The starting design is an antibody Fv that sits against the strands and a neighboring helix of its target, an archaeal RelE/ParE family toxin from a type II toxin-antitoxin system.

Starting design: VH: EVQLQESGPSLVKPSQTLSLTCSVTGDSITRKYWSWIRKFPGNKLEYMGYIDLSGGTYYHPSLKSRISITRDTSKNQYYLQLNSVTTEDTATYYCARQPLDYWGQGTSVTVSS VL: DIVLTQSPATLSVTPGDSVSLSCRASQSVRLKLHWYQQKSHESPRLLIKYASTRASGIPSRFSGSGSGTDFTLSINSVETEDFGMYFCQQSKSDTETFGGGTKLEIK

Target: MYEIIFSRKAAKFISGLPKKYREKIKNILENLRENPYAYPYKKIKGEVNVYRIRIGRYRLLYEVDKKNGRIIVLKIDKRERVYE

In silico complex, binder last:
Amino acid sequence: MYEIIFSRKAAKFISGLPKKYREKIKNILENLRENPYAYPYKKIKGEVNVYRIRIGRYRLLYEVDKKNGRIIVLKIDKRERVYE
Amino acid sequence: EVQLQESGPSLVKPSQTLSLTCSVTGDSITRKYWSWIRKFPGNKLEYMGYIDLSGGTYYHPSLKSRISITRDTSKNQYYLQLNSVTTEDTATYYCARQPLDYWGQGTSVTVSS
Amino acid sequence: DIVLTQSPATLSVTPGDSVSLSCRASQSVRLKLHWYQQKSHESPRLLIKYASTRASGIPSRFSGSGSGTDFTLSINSVETEDFGMYFCQQSKSDTETFGGGTKLEIK
């Protein structure tokens, strides 16, 4: 079971979200603690063990550190982008 | 509470094999990654390698010809073996649990003729 | 190997002073940079994990910042128990490495 670590950026962004989305993210992160590959993820080009998932209109970027038993929430972004 | 304790000889002659034991209480060695780190005179720390959940190992490239990390799950112990030691292997040796949050007290090993 | 360079090598301060310790990595470690304290005759003690997250039981006067290659450990209002060695460590590589340390000593 993994421990969740938040970057300062991700923690600040999440704290500003509506309660509904904060609860949804919390539930998703709890499931990721059991299985970091549980959701439809995309690998980030040029990075090892860095993944992105969609949560409604938001995207959550996270890194999996198997040796240390950590999931690092790197960023969450509310923007919808065709070329990104 | 998780506790780690190193044990083994404090003096080893050059060309001999250094063998150390880490005894773990409060956690199972099959549930985490377990490491050996050494501290040279002058406060330089070197990560030596680890043993993973299934007994697989990783070794620092500079040591991989001389190092072996093994375990005995029934005793909840894991081991360091360092072959063909020289005086440059004189150090304090630590066992630790990844992510290096619990460390043993360390054992001082001198390599001298 | 990812080289971690700590500066300064020694900091001489009076209790109550605030200090910052620097760690620079030779390549990006993203957030996989951690800080340890080691007092004489003791094992290293984890202070800060993943650049800015305090380990359990660590006083709030310790804080960390940075990402990528440049990292800082800050101690607000140094206490007498804080004197000793401070090391940064990266875990991005399986060949983990430590900085050379900063000695925090009483002036």

Binder residues carry H: or L: for the heavy or light chain, numbered sequentially along each; target residues have no prefix. H:Tyr33, H:Tyr50 and H:Gln98 surround the target's helical Lys67, which pairs with L:Asp94 and L:Glu96. L:Arg30 and L:Lys32 meet an acidic patch of Glu47, Glu63 and Asp65, while L:Leu31 and L:Tyr50 cover hydrophobic strand residues. All structures and outcomes here are computed, not measured in a laboratory.

## Design 1

L:Arg30, in CDR-L1, forms salt bridges with Glu47 and Glu63. What does asparagine in its place do?

Prediction: The design underperforms the start in silico. Asparagine hardly reaches either glutamate, and is probably too short, as well as uncharged, to substitute.

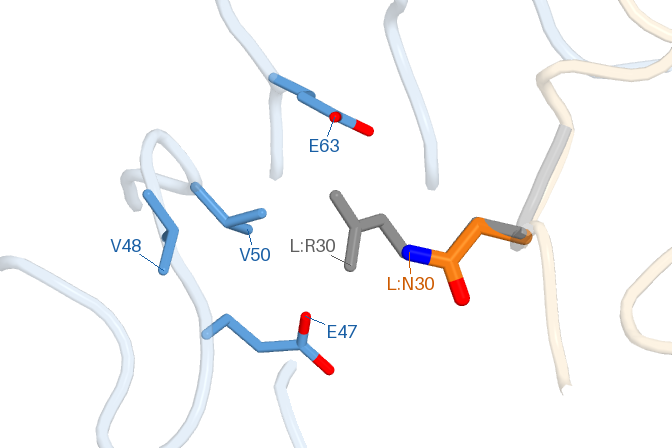
Asparagine (orange) in place of L:Arg30 (gray), with target Glu47, Val48, Val50 and Glu63 in blue. Only one of the repeated predictions is pictured each time, with dashes for its possible hydrogen bonds; some don't hold up in repeat predictions, and the text doesn't count them.

## Design 2

H:Tyr33, in CDR-H1, lies against Lys67. How does arginine in its place fare?

Prediction: The predicted loss is large. No reliable pose emerges, though repulsion between arginine and the target lysine is a plausible cause.

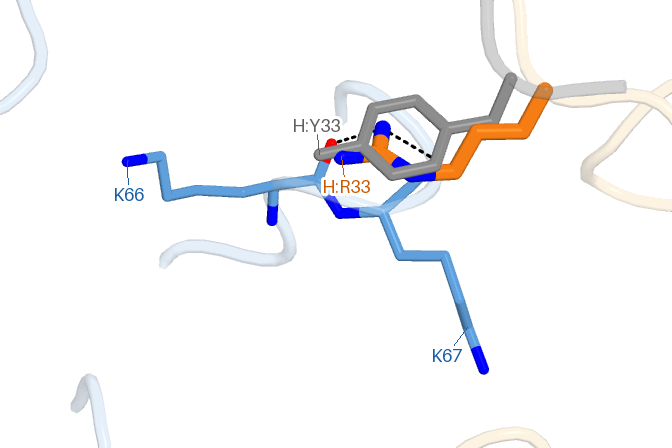
Arginine in place of H:Tyr33, with target Lys66 and Lys67.

## Design 3

What follows from isoleucine in place of L:Arg30, the partner of Glu47 and Glu63?

Prediction: The mutation is predicted to impair binding. Isoleucine only grazes Leu74, and neighboring L:Leu31 and L:Lys32 lose packing. As with asparagine, the missing positive charge likely matters.

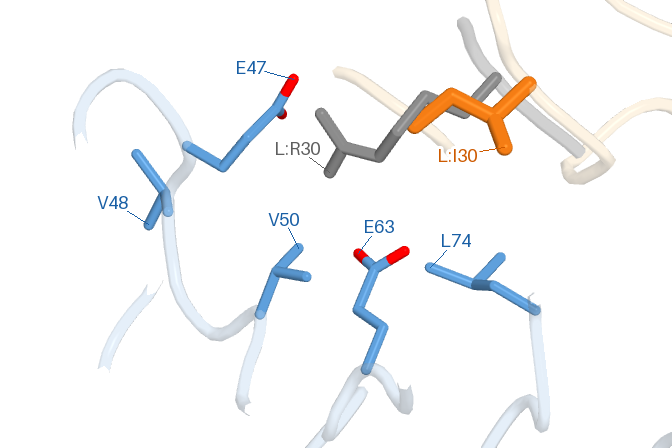
Isoleucine in place of L:Arg30, with target Glu47, Glu63 and Leu74.

## Design 4

H:Gln98, in CDR-H3, rests on Lys67. What happens with histidine in its place?

Prediction: This design outperforms the start in silico and becomes the incumbent. Histidine keeps the Lys67 contact and hydrogen-bonds to Asn68, while L:Lys32 gains contact with Ile72. Either addition may help in this setting.

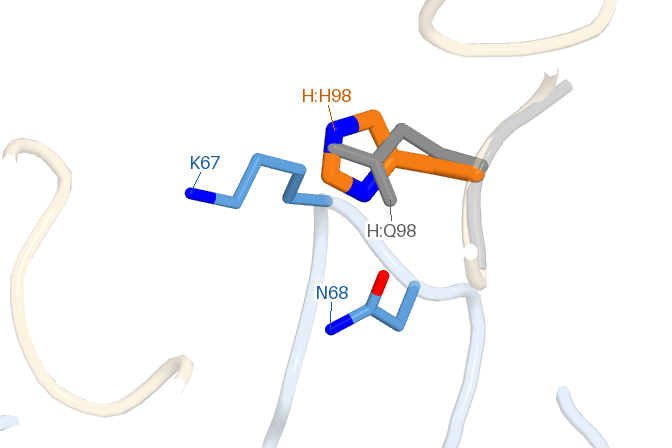
Histidine in place of H:Gln98, with target Lys67 and Asn68.

## Design 5

L:Leu31, in CDR-L1, touches Ser7, Ile72 and Leu74. How does glutamine in its place compare?

Prediction: The predicted effect is strongly negative. Glutamine retains only Ile72, which L:Lys32 no longer touches. A polar amide probably suits this hydrophobic surface poorly.

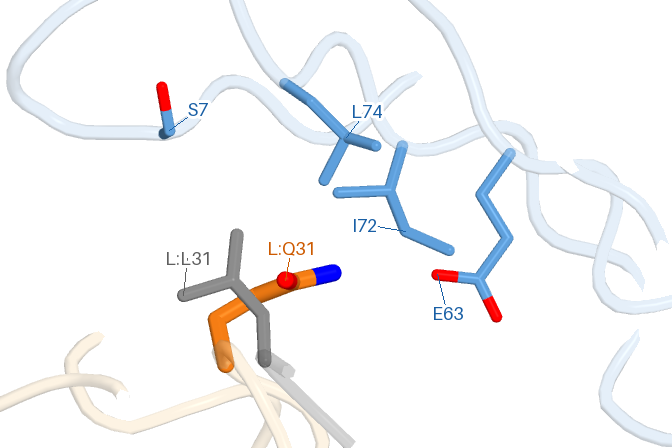
Glutamine in place of L:Leu31, with target Ser7, Ile72 and Leu74.

## Design 6

H:His98 contacts Lys67 and hydrogen-bonds to Asn68. What about glutamate in its place?

Prediction: It underperforms the incumbent by a wide margin in silico, and its pose is uncertain. With L:Asp94 and L:Glu96 already around Lys67, another acid may concentrate too much negative charge.

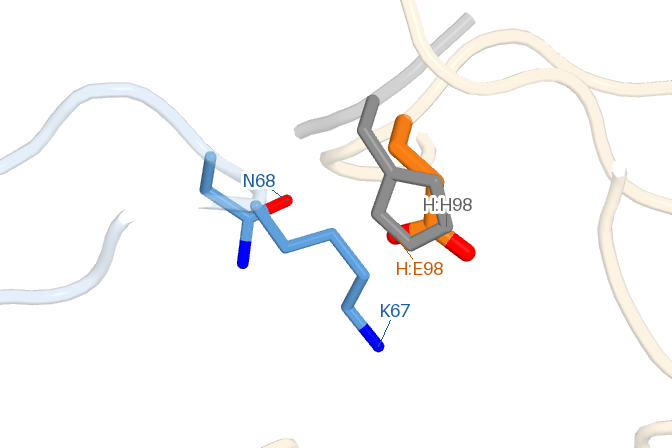
Glutamate in place of H:His98, with target Lys67 and Asn68.

## Design 7

L:Ser91, in CDR-L3, just brushes Asp65 and Asn68. What does proline in its place do?

Prediction: A large predicted loss follows, without a dependable pose. The contacts do not explain it; proline may distort the loop's backbone.

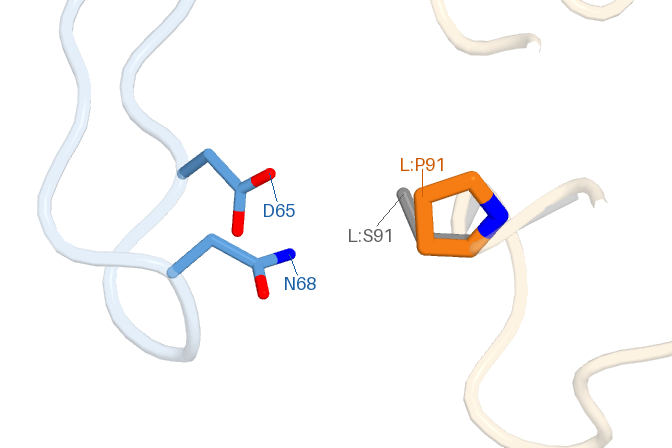
Proline in place of L:Ser91, with target Asp65 and Asn68.

## Design 8

L:Asp94, in CDR-L3, forms a salt bridge with Lys67. How does glutamine in its place fare?

Prediction: The predicted effect is negative. Glutamine scarcely meets Lys67, and L:Lys32 loses Ile72. A neutral amide apparently cannot replace the charge pairing.

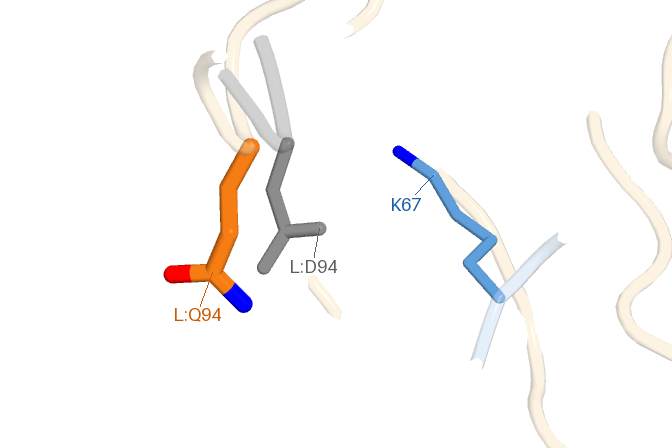
Glutamine in place of L:Asp94, with target Lys67.

## Design 9

In the incumbent, L:Lys32 of CDR-L1 lies against Glu63, Asp65 and Ile72, forming a salt bridge with Glu63. What follows from tyrosine in its place?

Prediction: It is predicted to impair binding severely. Tyrosine touches the same acids and hydrogen-bonds to Glu63, but the salt bridge and Ile72 contact disappear. This patch seems to need a cation.

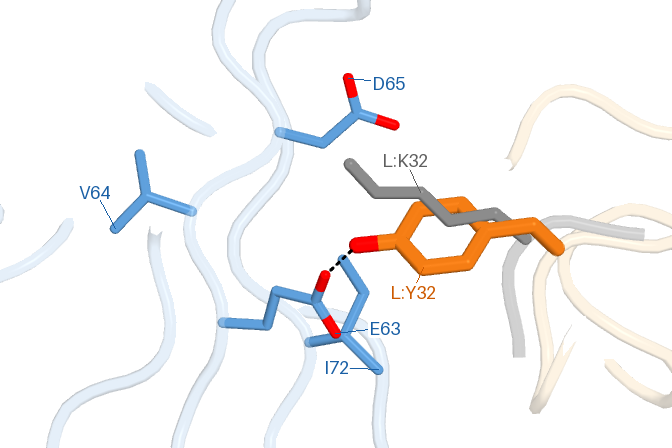
Tyrosine in place of L:Lys32, with target Glu63, Asp65 and Ile72.

## Design 10

L:Ser52, in CDR-L2, makes only glancing contact with Arg8. What happens with histidine in its place?

Prediction: The predicted effect is about neutral, so the incumbent stays. Histidine rests on Arg8 and hydrogen-bonds to the Phe6 backbone, perhaps only repaying the cost of accommodating its ring.

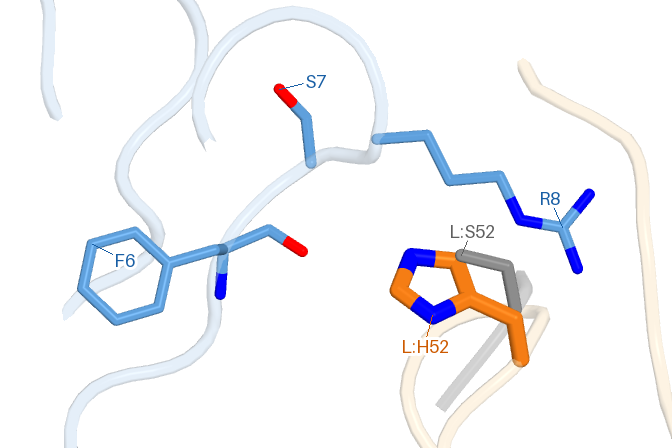
Histidine in place of L:Ser52, with target Phe6, Ser7 and Arg8.

## Design 11

What about glutamine in place of L:Ser52, at the fringe of Arg8?

Prediction: A predicted gain makes this the incumbent, carrying H:His98 along. Glutamine lies against Arg8, with hydrogen bonds involving each residue's backbone. Its flexible amide probably reaches farther than serine and fits more easily than histidine.

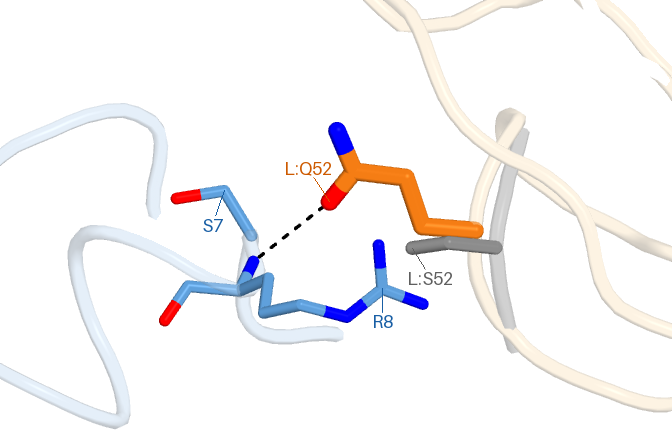
Glutamine in place of L:Ser52, with target Ser7 and Arg8.

## Design 12

H:Tyr33 still rests on Lys67. How does arginine in its place fare in this incumbent?

Prediction: It again underperforms heavily in silico. Arginine touches Lys67 and hydrogen-bonds to its backbone, but H:Tyr50 loses contact with that lysine. Lost aromatic packing and like charges probably outweigh the new contacts.

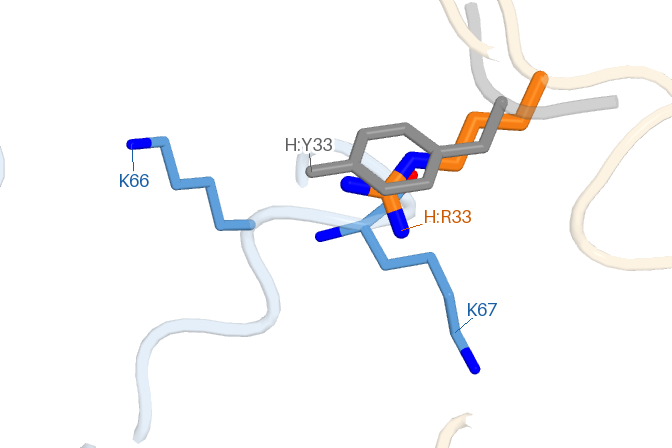
Arginine in place of H:Tyr33, with target Lys66 and Lys67.

## Design 13

H:Pro99, in CDR-H3, sits against Asn68. What does glutamate in its place do?

Prediction: The predicted loss is large. Glutamate keeps Asn68 and adds a salt bridge with Arg70, while H:His98 loses its hydrogen bond. Proline's hold on the loop's shape may matter more than the new charge pair.

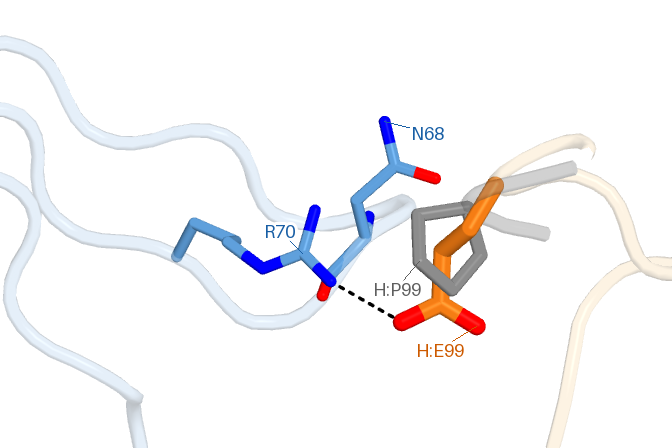
Glutamate in place of H:Pro99, with target Asn68 and Arg70.

## Design 14

L:Tyr50, in CDR-L2, covers Ile5, Arg70 and Ile72 and hydrogen-bonds to Asp65. How does histidine in its place compare?

Prediction: The predicted effect is sharply negative. Histidine covers the same residues and hydrogen-bonds to Arg70 instead, while L:Leu31 loses Ile72. The contacts explain little; a polar ring may be costly to bury against the isoleucines.

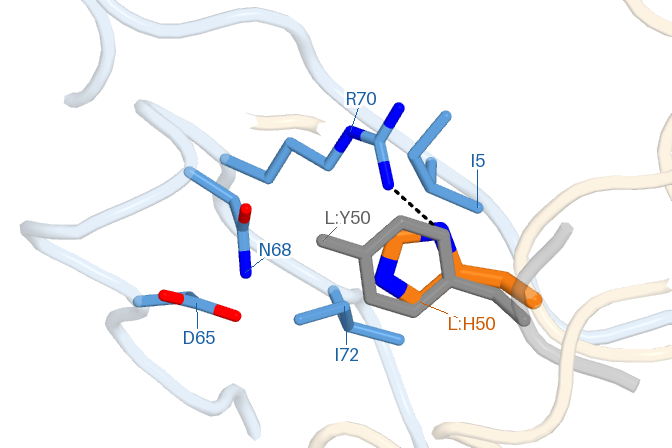
Histidine in place of L:Tyr50, with target Ile5, Asp65, Arg70 and Ile72.

## Design 15

What follows from valine in place of L:Tyr50, whose partners are Ile5, Asp65, Arg70 and Ile72?

Prediction: The mutation is predicted to improve binding and joins the incumbent. Valine keeps the packing without the Asp65 hydrogen bond. H:Pro99 and framework residue L:Lys49 now rest on Arg70, and the latter's close like-charge approach to it disappears. L:Gln52 trades a bond to Arg8 for one to the Phe6 backbone, and L:Leu31 again loses Ile72. A compact, nonpolar side chain likely suits this patch and lets its neighbors settle.

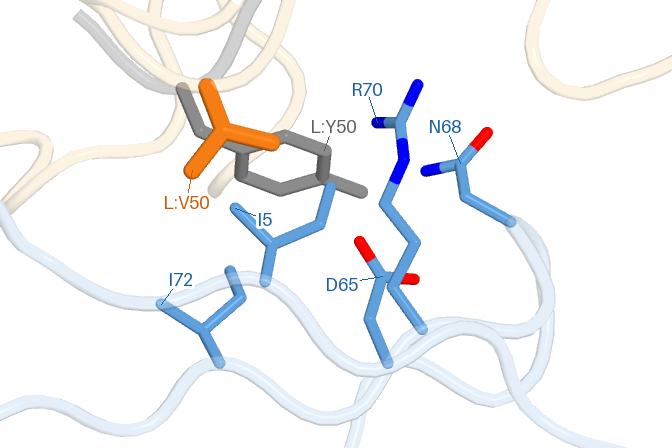
Valine in place of L:Tyr50, with target Ile5, Asp65, Arg70 and Ile72.

## Design 16

H:His98 touches Lys67 and hydrogen-bonds to Asn68. What happens with the original glutamine in its place?

Prediction: The design roughly ties in silico, and histidine stays. Glutamine keeps Lys67 without the Asn68 bond, and contacts shift around L:Lys49 and L:Gln52. Histidine's earlier advantage apparently depends on the surrounding interface.

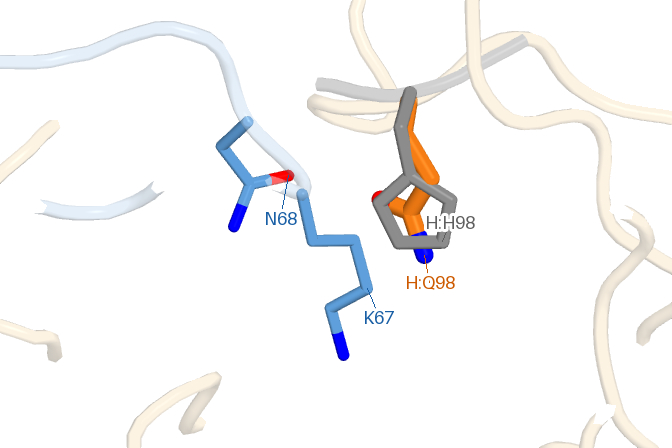
Glutamine in place of H:His98, with target Lys67 and Asn68.

## Design 17

L:Leu31 now contacts Ser7 and Leu74. How does isoleucine in its place fare?

Prediction: The result is a predicted loss. Isoleucine keeps Ser7 but exchanges Leu74 for Ile72, while L:Lys32 and L:Gln52 lose some packing. Glutamine here also lost Leu74, suggesting that leucine's shape matters alongside its hydrophobicity.

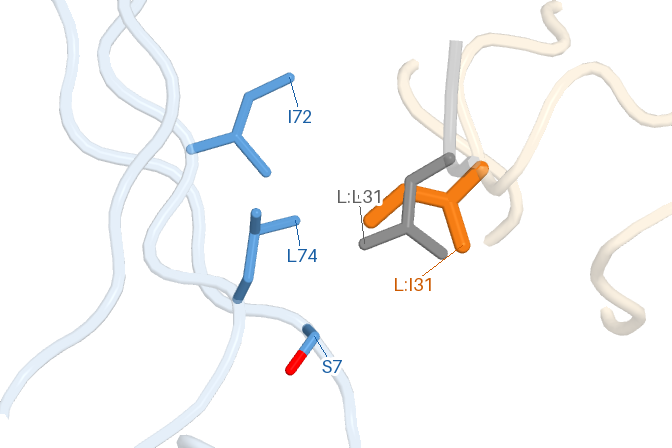
Isoleucine in place of L:Leu31, with target Ser7, Ile72 and Leu74.

## Design 18

What about glutamate in place of H:Tyr33, which lies against Lys67?

Prediction: It is predicted to impair binding greatly, and no trustworthy pose is available. Since either charge fares poorly here, the aromatic ring is probably what counts.

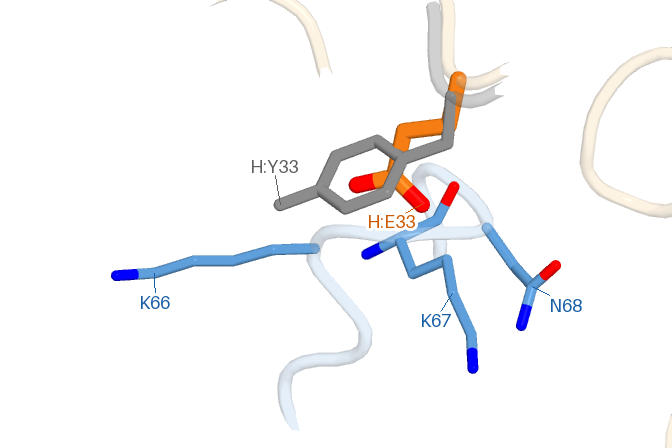
Glutamate in place of H:Tyr33, laid onto the incumbent's pose, with target Lys66, Lys67 and Asn68.

## What the predictions favor

Design 15 is the overall best and far outperforms the start in silico, with a confidently modelled interface. It carries histidine in place of H:Gln98, glutamine in place of L:Ser52 and valine in place of L:Tyr50.

Final design: VH: EVQLQESGPSLVKPSQTLSLTCSVTGDSITRKYWSWIRKFPGNKLEYMGYIDLSGGTYYHPSLKSRISITRDTSKNQYYLQLNSVTTEDTATYYCARHPLDYWGQGTSVTVSS VL: DIVLTQSPATLSVTPGDSVSLSCRASQSVRLKLHWYQQKSHESPRLLIKVAQTRASGIPSRFSGSGSGTDFTLSINSVETEDFGMYFCQQSKSDTETFGGGTKLEIK

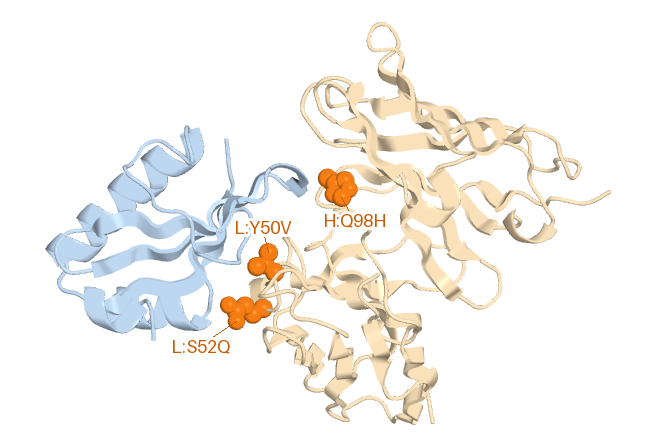
The final complex, with the target pale blue, the binder pale orange and the mutated side chains as orange spheres.

The predictions favor a binder that meets the target's acidic patch with long, positive side chains, L:Arg30 and L:Lys32. Around Lys67, they favor the aromatic H:Tyr33 and acidic L:Asp94; H:Tyr50 and L:Glu96 make similar contacts but are untested. On the hydrophobic strands, they prefer nonpolar residues of a particular shape, L:Leu31 and L:Val50, and beside Arg8, the flexible amide of L:Gln52. In CDR-H3 they favor keeping H:Pro99, while H:His98 and H:Gln98 serve about equally in the final setting.

They disfavor removing the established charge pairs, putting polar residues on the hydrophobic strands, placing either charge at H:Tyr33, adding glutamate at H:His98 or H:Pro99, and putting proline in place of L:Ser91. An added hydrogen bond or salt bridge does not by itself bring a predicted gain: the side chain must also fit its surroundings.